# Shaping a helical minibinder against a B12-binding domain-containing protein

The target is a B12-binding domain-containing protein, or possibly one domain of it: MAAPIRILTAVPICDGHDSAINTINLEFIRHGIEVIYLGYHRSVGDIVRAAIQEDVRAIGISSYNGGHVEFFGDVVDLLRKRGASDIKVFGGGGGTITHDDAEAMKHGGVDEIFFAGTSLTEMTDYVRERYGKPRKRAGAKSPDIELAWRLTEIEDGTRRSGREKKHQTSNIKHQTSRVIGFTGPGGAGKTTLIDELVLRFLNQNPKGRIAILSHDPSVIGEGALLGDRATMINSQNDRVFMRSMATRGQAGGLSPATDDCLALLAQSNFDYVIIETVGTGQEAIPFQKKGLVDLTVLVMNPDYGSRLQLQKIVMLDLADIVVVNKSDLQRARTAHTEIEQRLEQNRRNQRLIDTVAKRHRDPGVDQLFALICRNDQETRKKR

The starting binder has 63 residues: SLEEEFERLSREALAALGMTLEEYEARFREEEGDDQPEIEENINNALMKVIVRHIQQERLAAQ

Co-folded model of the target and the binder:
Amino acid sequence: MAAPIRILTAVPICDGHDSAINTINLEFIRHGIEVIYLGYHRSVGDIVRAAIQEDVRAIGISSYNGGHVEFFGDVVDLLRKRGASDIKVFGGGGGTITHDDAEAMKHGGVDEIFFAGTSLTEMTDYVRERYGKPRKRAGAKSPDIELAWRLTEIEDGTRRSGREKKHQTSNIKHQTSRVIGFTGPGGAGKTTLIDELVLRFLNQNPKGRIAILSHDPSVIGEGALLGDRATMINSQNDRVFMRSMATRGQAGGLSPATDDCLALLAQSNFDYVIIETVGTGQEAIPFQKKGLVDLTVLVMNPDYGSRLQLQKIVMLDLADIVVVNKSDLQRARTAHTEIEQRLEQNRRNQRLIDTVAKRHRDPGVDQLFALICRNDQETRKKR
Amino acid sequence: SLEEEFERLSREALAALGMTLEEYEARFREEEGDDQPEIEENINNALMKVIVRHIQQERLAAQ
């Protein structure tokens, strides 16, 4: 089966809650496209950084302001400057783009401009026809581009060099990065928690880099919404490399390609690699590959129901750290007590931390960050 | 309009969960805070996830 088309969509300038881009994204997804949705109010730099790291085929820009000619041109120019001209740009606007503007934009390197009245079918057909074919490209011009291309090759199951795929997997012992796995039920706030931890890392480590590998659900032959970047405000930074993966029909909150992609990231000189699952079912046991994930964090919402429901959550027995997020909710005290009792029965050195991840400067997130840093120090000492 | 279509899809997906759009938005504002500067964008992002889940469930049921 051919690999899904991956595109990035963004609204660089927004005059409120205009949901037109959401409808376009949904139509693309219905037709098998994996959409990296970057959200509103994104700079040229944010868009190009994400497009490169996600190795998208094209960027779709929806602009409703009179600055559209300059903005599209700036995106094209920055892609060229960064050696990523294989990534194309298309888009449109709600009636402010004139025919002359569109011609100038296309002369400047924009692939297509859709005018008001263009149907969803017409846009989708264009994306599938234009961007459904393999790219010719050679000689990545930066380490981040080379990394992004290799992640795509792994995800698509193709090795361009013909080198043995198993060499990368067999080199787990030579990881240069500390790998931290985050899992838990949907709605627990895993993505927000990760973004707050990244903020603390960036502040404490002015020259350090961190990688994030995140997952969103998809069915084989279906598109996906890859929208975690839109939540991750603090992670919009050149020292953060983020890659989004659709699960592509695999159960358990990860992708068939995840282990190999994670191993590659762990050998790519990041200080930390953070991996996040899709919200998982109670019995899911992600991160089973021996030696690949160094530290596991289970993120719980206090609203899991009852003690009987808690008994079904297998990762409570396996995680190194359990976080009760949204600890400002009424049920949080009961949840803390119930989870604490469960962890005491395990007779392991598991840690339990309460957080309110949406709260900036949350003391619980500070405590979690300090614990992660101390754990890293202790592990390095024992080696 | 594309905006009207997004509202229609939102109502359809939420109805499958036994919920109206007005109930969903009220709950979101109560849980996440009504005073966020980007509350409408955050609601739309959450609705996107609900709609995608609904699409995936419909397609699985048709198989």

The binder has three helices. Helix 1 rests against a target helix carrying Ser19, Ala20, Asn22, Thr23 and Leu26. Helix 3 meets that same target helix and extends to the target's Pro217, Val219, Glu222 and Leu225, while helix 2 makes a small contact at target Lys358.

None of these binders has been made or tested, so every structure and every effect on binding is a prediction. Each round makes one swap in the reference, meaning the best design so far.

## The start of helix 1 and the helix 2 contact

Round 1 tries E3P, and the predicted verdict is neutral for binding. The binder's Glu3, in the first turn of helix 1, sits close to target Asp18, another negative charge. Proline removes that pairing and lies against target Asp18 and Ala20. A helix's first turn generally accommodates proline, which may explain the tolerance, but removing the charge brings no evident benefit. The starting design remains the reference.

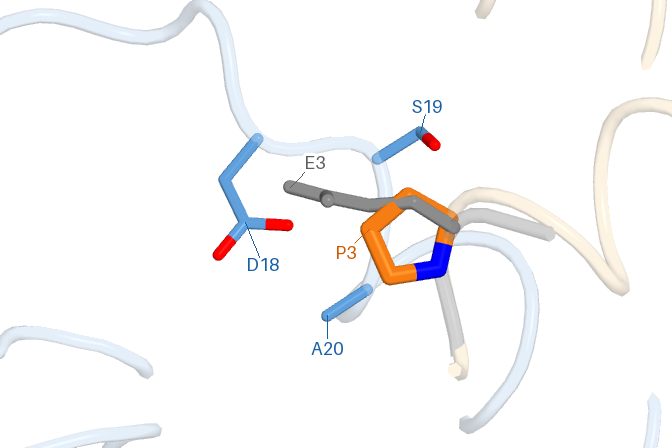
E3P, with the old side chain in gray, the new one in orange, and target Asp18, Ser19 and Ala20 in blue. Each close-up shows one of several predicted models, with close polar atoms joined by dashes; the discussion ignores those that don't recur across predictions.

In round 2, the complex bearing E31Y is likely no different in stability from the reference. Glu31, on binder helix 2, has a backbone hydrogen bond with target Lys358. Tyrosine gives this up and leans on target Lys326 and Leu329, while binder Met48 shifts from target Leu26 to Tyr37. The gains and losses may simply cancel, and Glu31 stays.

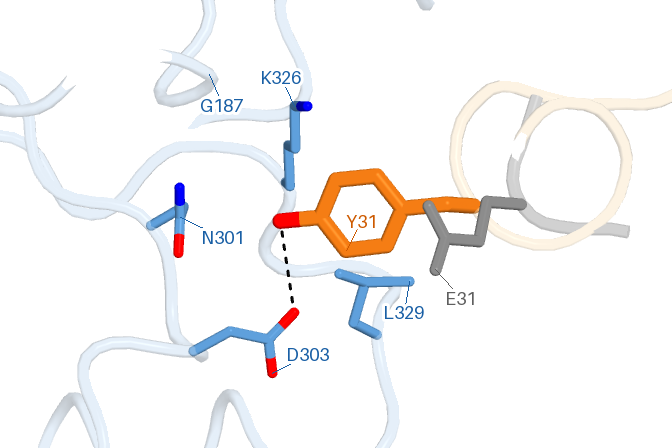
E31Y among target residues including Asp303, Lys326 and Leu329.

## Around the rim of the interface

With L17Q in round 3, binding is expected to increase. Position 17 lies in binder helix 1, where neither leucine nor glutamine keeps up a contact with the target. Elsewhere, binder Met48 picks up target Tyr37, and binder Arg59 loses its packing and hydrogen bond with target Arg30.

These contacts do not readily explain the gain. One possibility is that a polar side chain suits this spot in the binder's own fold better than a greasy one. L17Q is carried forward into the reference.

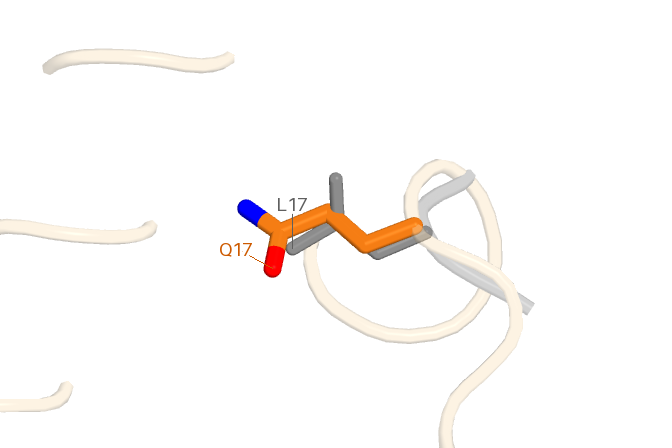
L17Q, with no target residue near enough to be shown.

Following E38Y in round 4, the modelled complex is about equally stable. Glu38 sits in a binder loop and rests on target His41, and tyrosine does the same. Binder Glu32 adds a backbone hydrogen bond with target Lys358, but the new ring finds no additional partner of its own. The reference keeps Glu38.

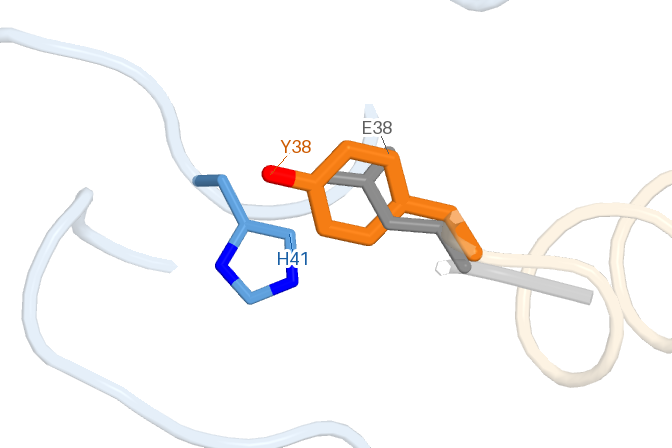
E38Y beside target His41.

## Where helix 1 meets the target helix

Round 5 brings F6T, which is predicted to be strongly destabilizing for binding. The binder's Phe6 spreads its ring across target Ser19, Asn22 and Leu26 and has a backbone hydrogen bond with Thr23. Threonine only grazes Ser19, Asn22 and Thr23 and does not reach Leu26.

A small, polar side chain probably leaves much of this surface uncovered, and its branching also suits a helix poorly. New contacts elsewhere, including a salt bridge from binder Arg27 to target Asp303, do not make up the loss. Phe6 stays.

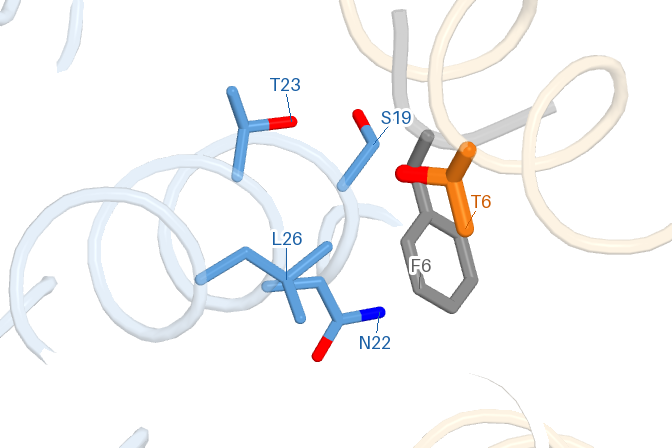
F6T facing target Ser19, Asn22, Thr23 and Leu26.

In round 6, the complex bearing E3K is likely looser than the reference. A positive lysine beside target Asp18 looks like a natural replacement for a repelling glutamate, yet it only lies against Asp18 and forms no salt bridge. The contacts leave the decline unexplained. Together with E3P, it suggests that the repulsion costs little, and Glu3 is retained.

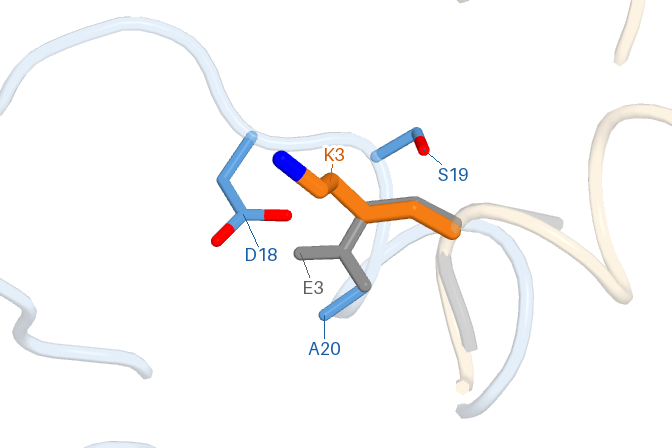
E3K near target Asp18, Ser19 and Ala20.

## The hydrophobic face of helix 3

Once V52A is made in round 7, binding is expected to decrease. Val52, on binder helix 3, touches target Leu225. Alanine keeps that contact, and binder Lys49 joins in, so no partner is lost at this position. The likely cost is volume: with two fewer methyl groups, alanine would fill this nonpolar patch less completely. The swap is dropped.

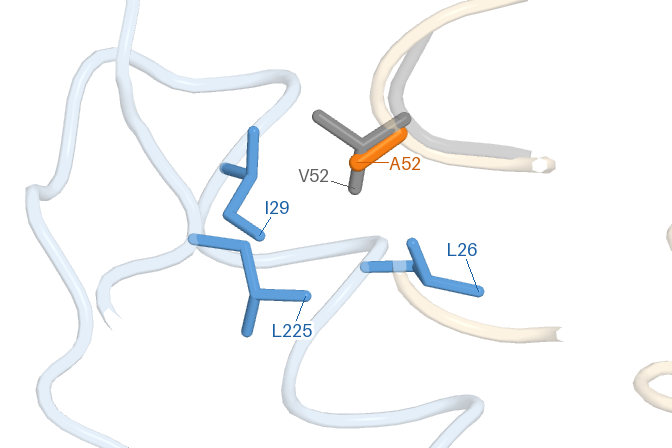
V52A with target Leu26, Ile29 and Leu225.

After I55T in round 8, the complex is predicted to be about as stable as before. One turn further along helix 3, the binder's Ile55 lies against target Arg30, whereas threonine holds no lasting contact. Since losing the contact makes so little difference, isoleucine probably contributes little here. The reference is unchanged.

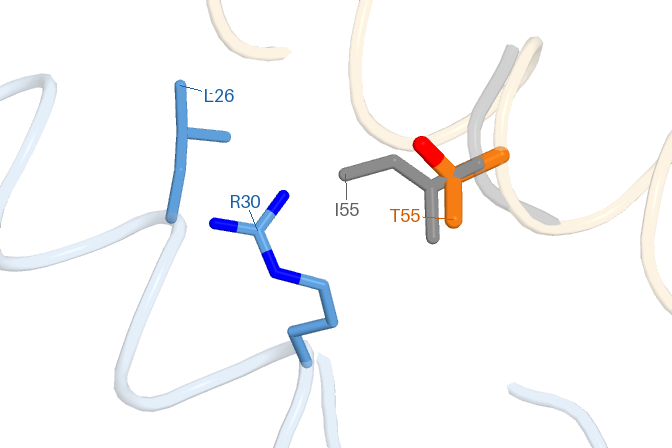
I55T opposite target Leu26 and Arg30.

## The patch around target Thr23 and Leu120

Round 9 tries L2Y, and the computed verdict is destabilizing for binding. At the tip of helix 1, the binder's Leu2 nestles among target Ala20, Thr23, Ile24 and Leu120. Tyrosine keeps these partners and adds a hydrogen bond to the backbone of target Thr118.

However, binder Phe6 loses target Ser19, and binder Glu38 loses target His41. Accommodating the tyrosine hydroxyl may shift how the binder sits, at a cost the new bond does not repay. Leu2 stays.

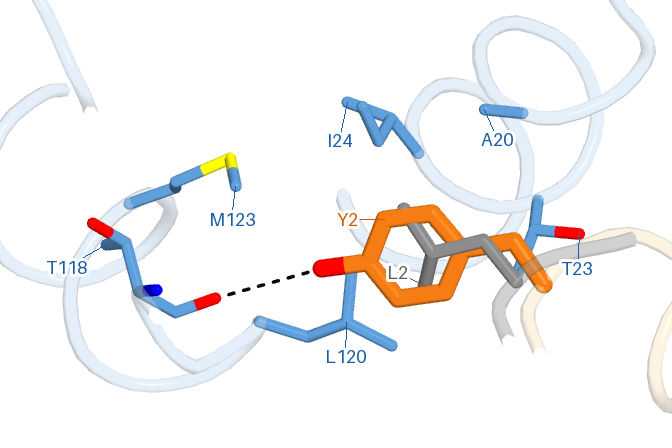
L2Y amid target Ala20, Thr23, Ile24, Thr118, Leu120 and Met123.

In round 10, the complex bearing E5W is likely much looser than the reference. Glu5, on binder helix 1, rests on target Thr23. Tryptophan touches both Thr23 and Leu120, while binder Glu38 again parts from target His41. That hardly accounts for so large a drop, though a bulky ring or the loss of charge could disturb the seating of helix 1. Glu5 is kept.

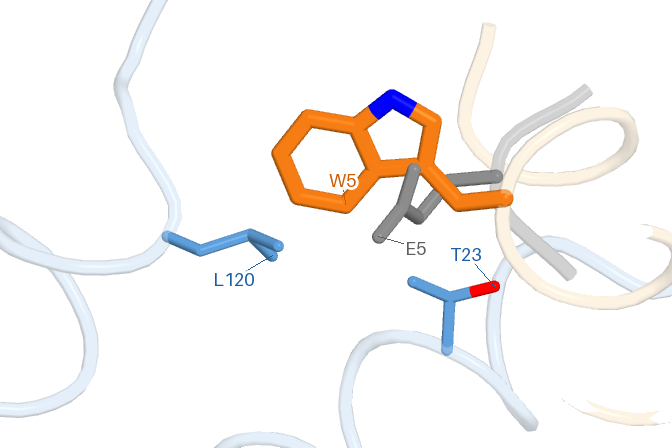
E5W next to target Thr23 and Leu120.

## The middle of the interface

With N45L in round 11, binding is expected to rise above that of the reference. Asn45, on binder helix 3, only brushes target Tyr37 and Ala230. Leucine settles against Tyr37, which lies in a target strand.

A nonpolar side chain suits an aromatic neighbour, and leucine favors helices more than asparagine does, so both effects may help. The gain comes even though binder Phe6 loses target Ser19 and binder Val52 loses target Leu225. The reference becomes L17Q/N45L.

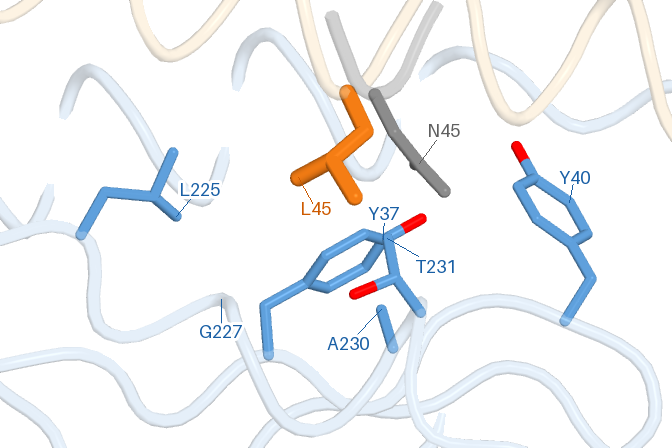
N45L with target Tyr37, Tyr40, Leu225, Gly227, Ala230 and Thr231.

Following F6L in round 12, the modelled complex is less stable. The binder's Phe6 now spans target Asn22 and Leu26, and leucine reaches only Asn22. Nearby, binder Leu2 loses target Ile24 and Leu120, along with its backbone hydrogen bond to Thr23. Both replacements for Phe6 lose Leu26, suggesting that the ring's reach matters and that hydrophobicity alone is not enough. Phe6 remains.

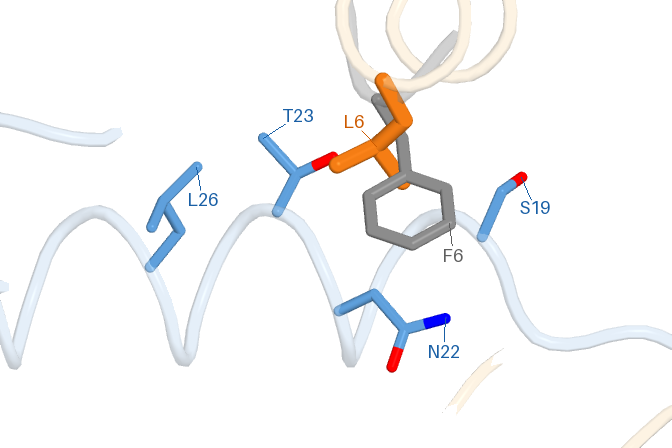
F6L alongside target Ser19, Asn22, Thr23 and Leu26.

## The far ends of helices 1 and 3

Round 13 makes Q17E, which is predicted to be neutral for binding. Neither side chain engages the target steadily, and binder Arg53 loses its contact with target Pro217 at no apparent cost. That glutamate does about as well as glutamine fits the idea that this helix 1 position prefers a polar residue, charged or not. Gln17 stays.

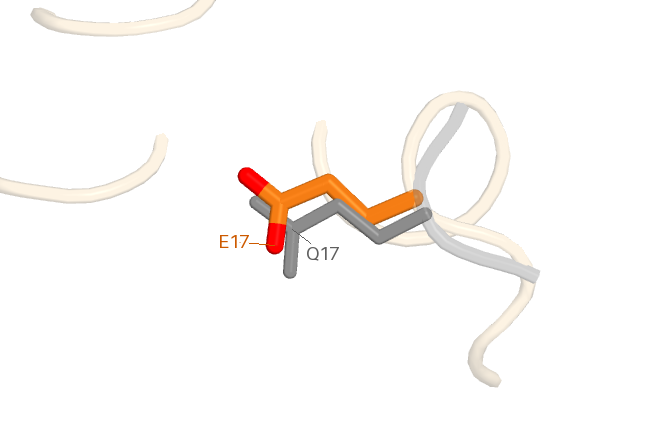
Q17E, with no target residue within drawing range.

In round 14, the complex bearing I55W is likely tighter than the reference. At this stage, the binder's Ile55 makes only glancing contact with target Arg30 and Glu222. Tryptophan lies against both Leu26 and Arg30 on the target helix, and binder Met48 gains target Asn25.

The broad indole ring is well suited to covering a leucine and the long side chain of an arginine. This also makes sense of I55T: if isoleucine is too short to contribute much, shrinking it costs little, while a larger residue can bridge the gap. The reference becomes L17Q/N45L/I55W.

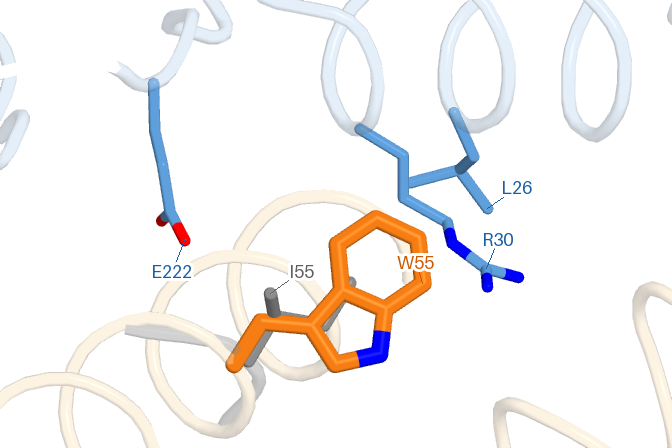
I55W with target Leu26, Arg30 and Glu222.

## Beside target Leu120 and Tyr37

Once L2W is introduced in round 15, binding is expected to stay level. Tryptophan preserves the contacts of binder Leu2 with target Ala20, Thr23 and Leu120, and adds Ile24 and Met123. Binder Arg27 gains a salt bridge to target Asp303, while binder Glu5 slips off target Thr23. Because tryptophan is tolerated, size alone cannot explain the L2Y result. The wider contact brings no clear advantage, so Leu2 is retained.

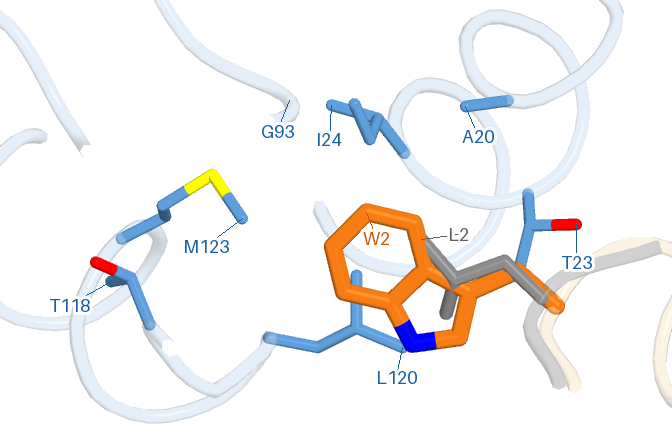
L2W among target residues including Ala20, Thr23, Ile24, Leu120 and Met123.

After L45H in round 16, the complex is computed to be about equally stable. Histidine keeps leucine's contact with target Tyr37 and adds Gly227, while binder Lys49 loses its salt bridge to target Asp228. Since a more polar ring serves about as well, what seems to count at position 45 is resting against Tyr37. Leu45 stays.

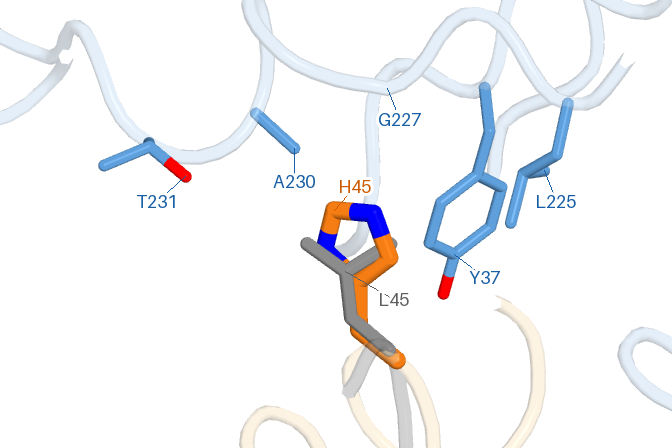
L45H with target Tyr37, Leu225, Gly227, Ala230 and Thr231.

## The interface as a whole

The best design is L17Q/N45L/I55W, which is predicted to bind far better than the starting binder and has a confidently modelled interface: SLEEEFERLSREALAAQGMTLEEYEARFREEEGDDQPEIEENINLALMKVIVRHWQQERLAAQ

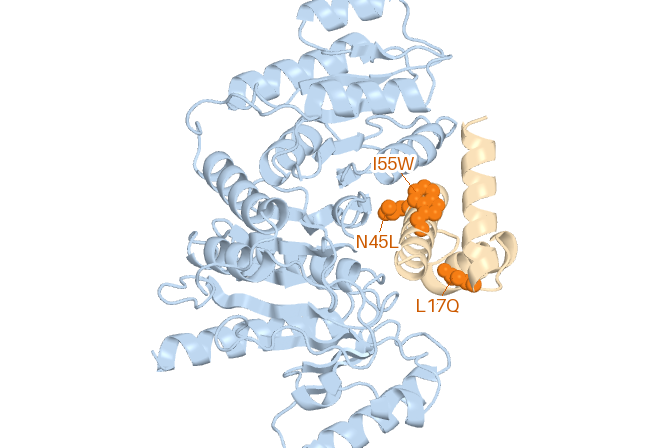
The whole final complex, with the target in pale blue, the binder in pale orange and the L17Q/N45L/I55W side chains as orange spheres.

The predictions favor a binder that covers the target helix from Asn22 to Arg30 with substantial nonpolar side chains. Target Leu26 is the hub, touched by the binder's Phe6, Met48, Ile51 and Trp55, although Met48 and Ile51 are never swapped. On the binder, the preferred residues are phenylalanine at 6, tryptophan at 55 and valine over alanine at 52. Position 45 does best with a side chain that rests on target Tyr37, either leucine or histidine. Position 2 accepts leucine or tryptophan, and position 17, out of contact with the target, favors a polar residue.

Around this core, the model shows salt bridges from binder Glu31 and Glu32 to target Lys326, from binder Lys49 to target Asp228, and from binder Arg59 to target Glu222. Their individual worth is unsettled, and tyrosine at binder position 31 or 38 offers no predicted gain.

The predictions argue against shrinking the binder's Phe6 or Val52, and against tyrosine at 2, lysine at 3 or tryptophan at 5. On this target, they favor keeping the contact face of helix 1 as it is and adding packing where helix 3 only just reaches the surface.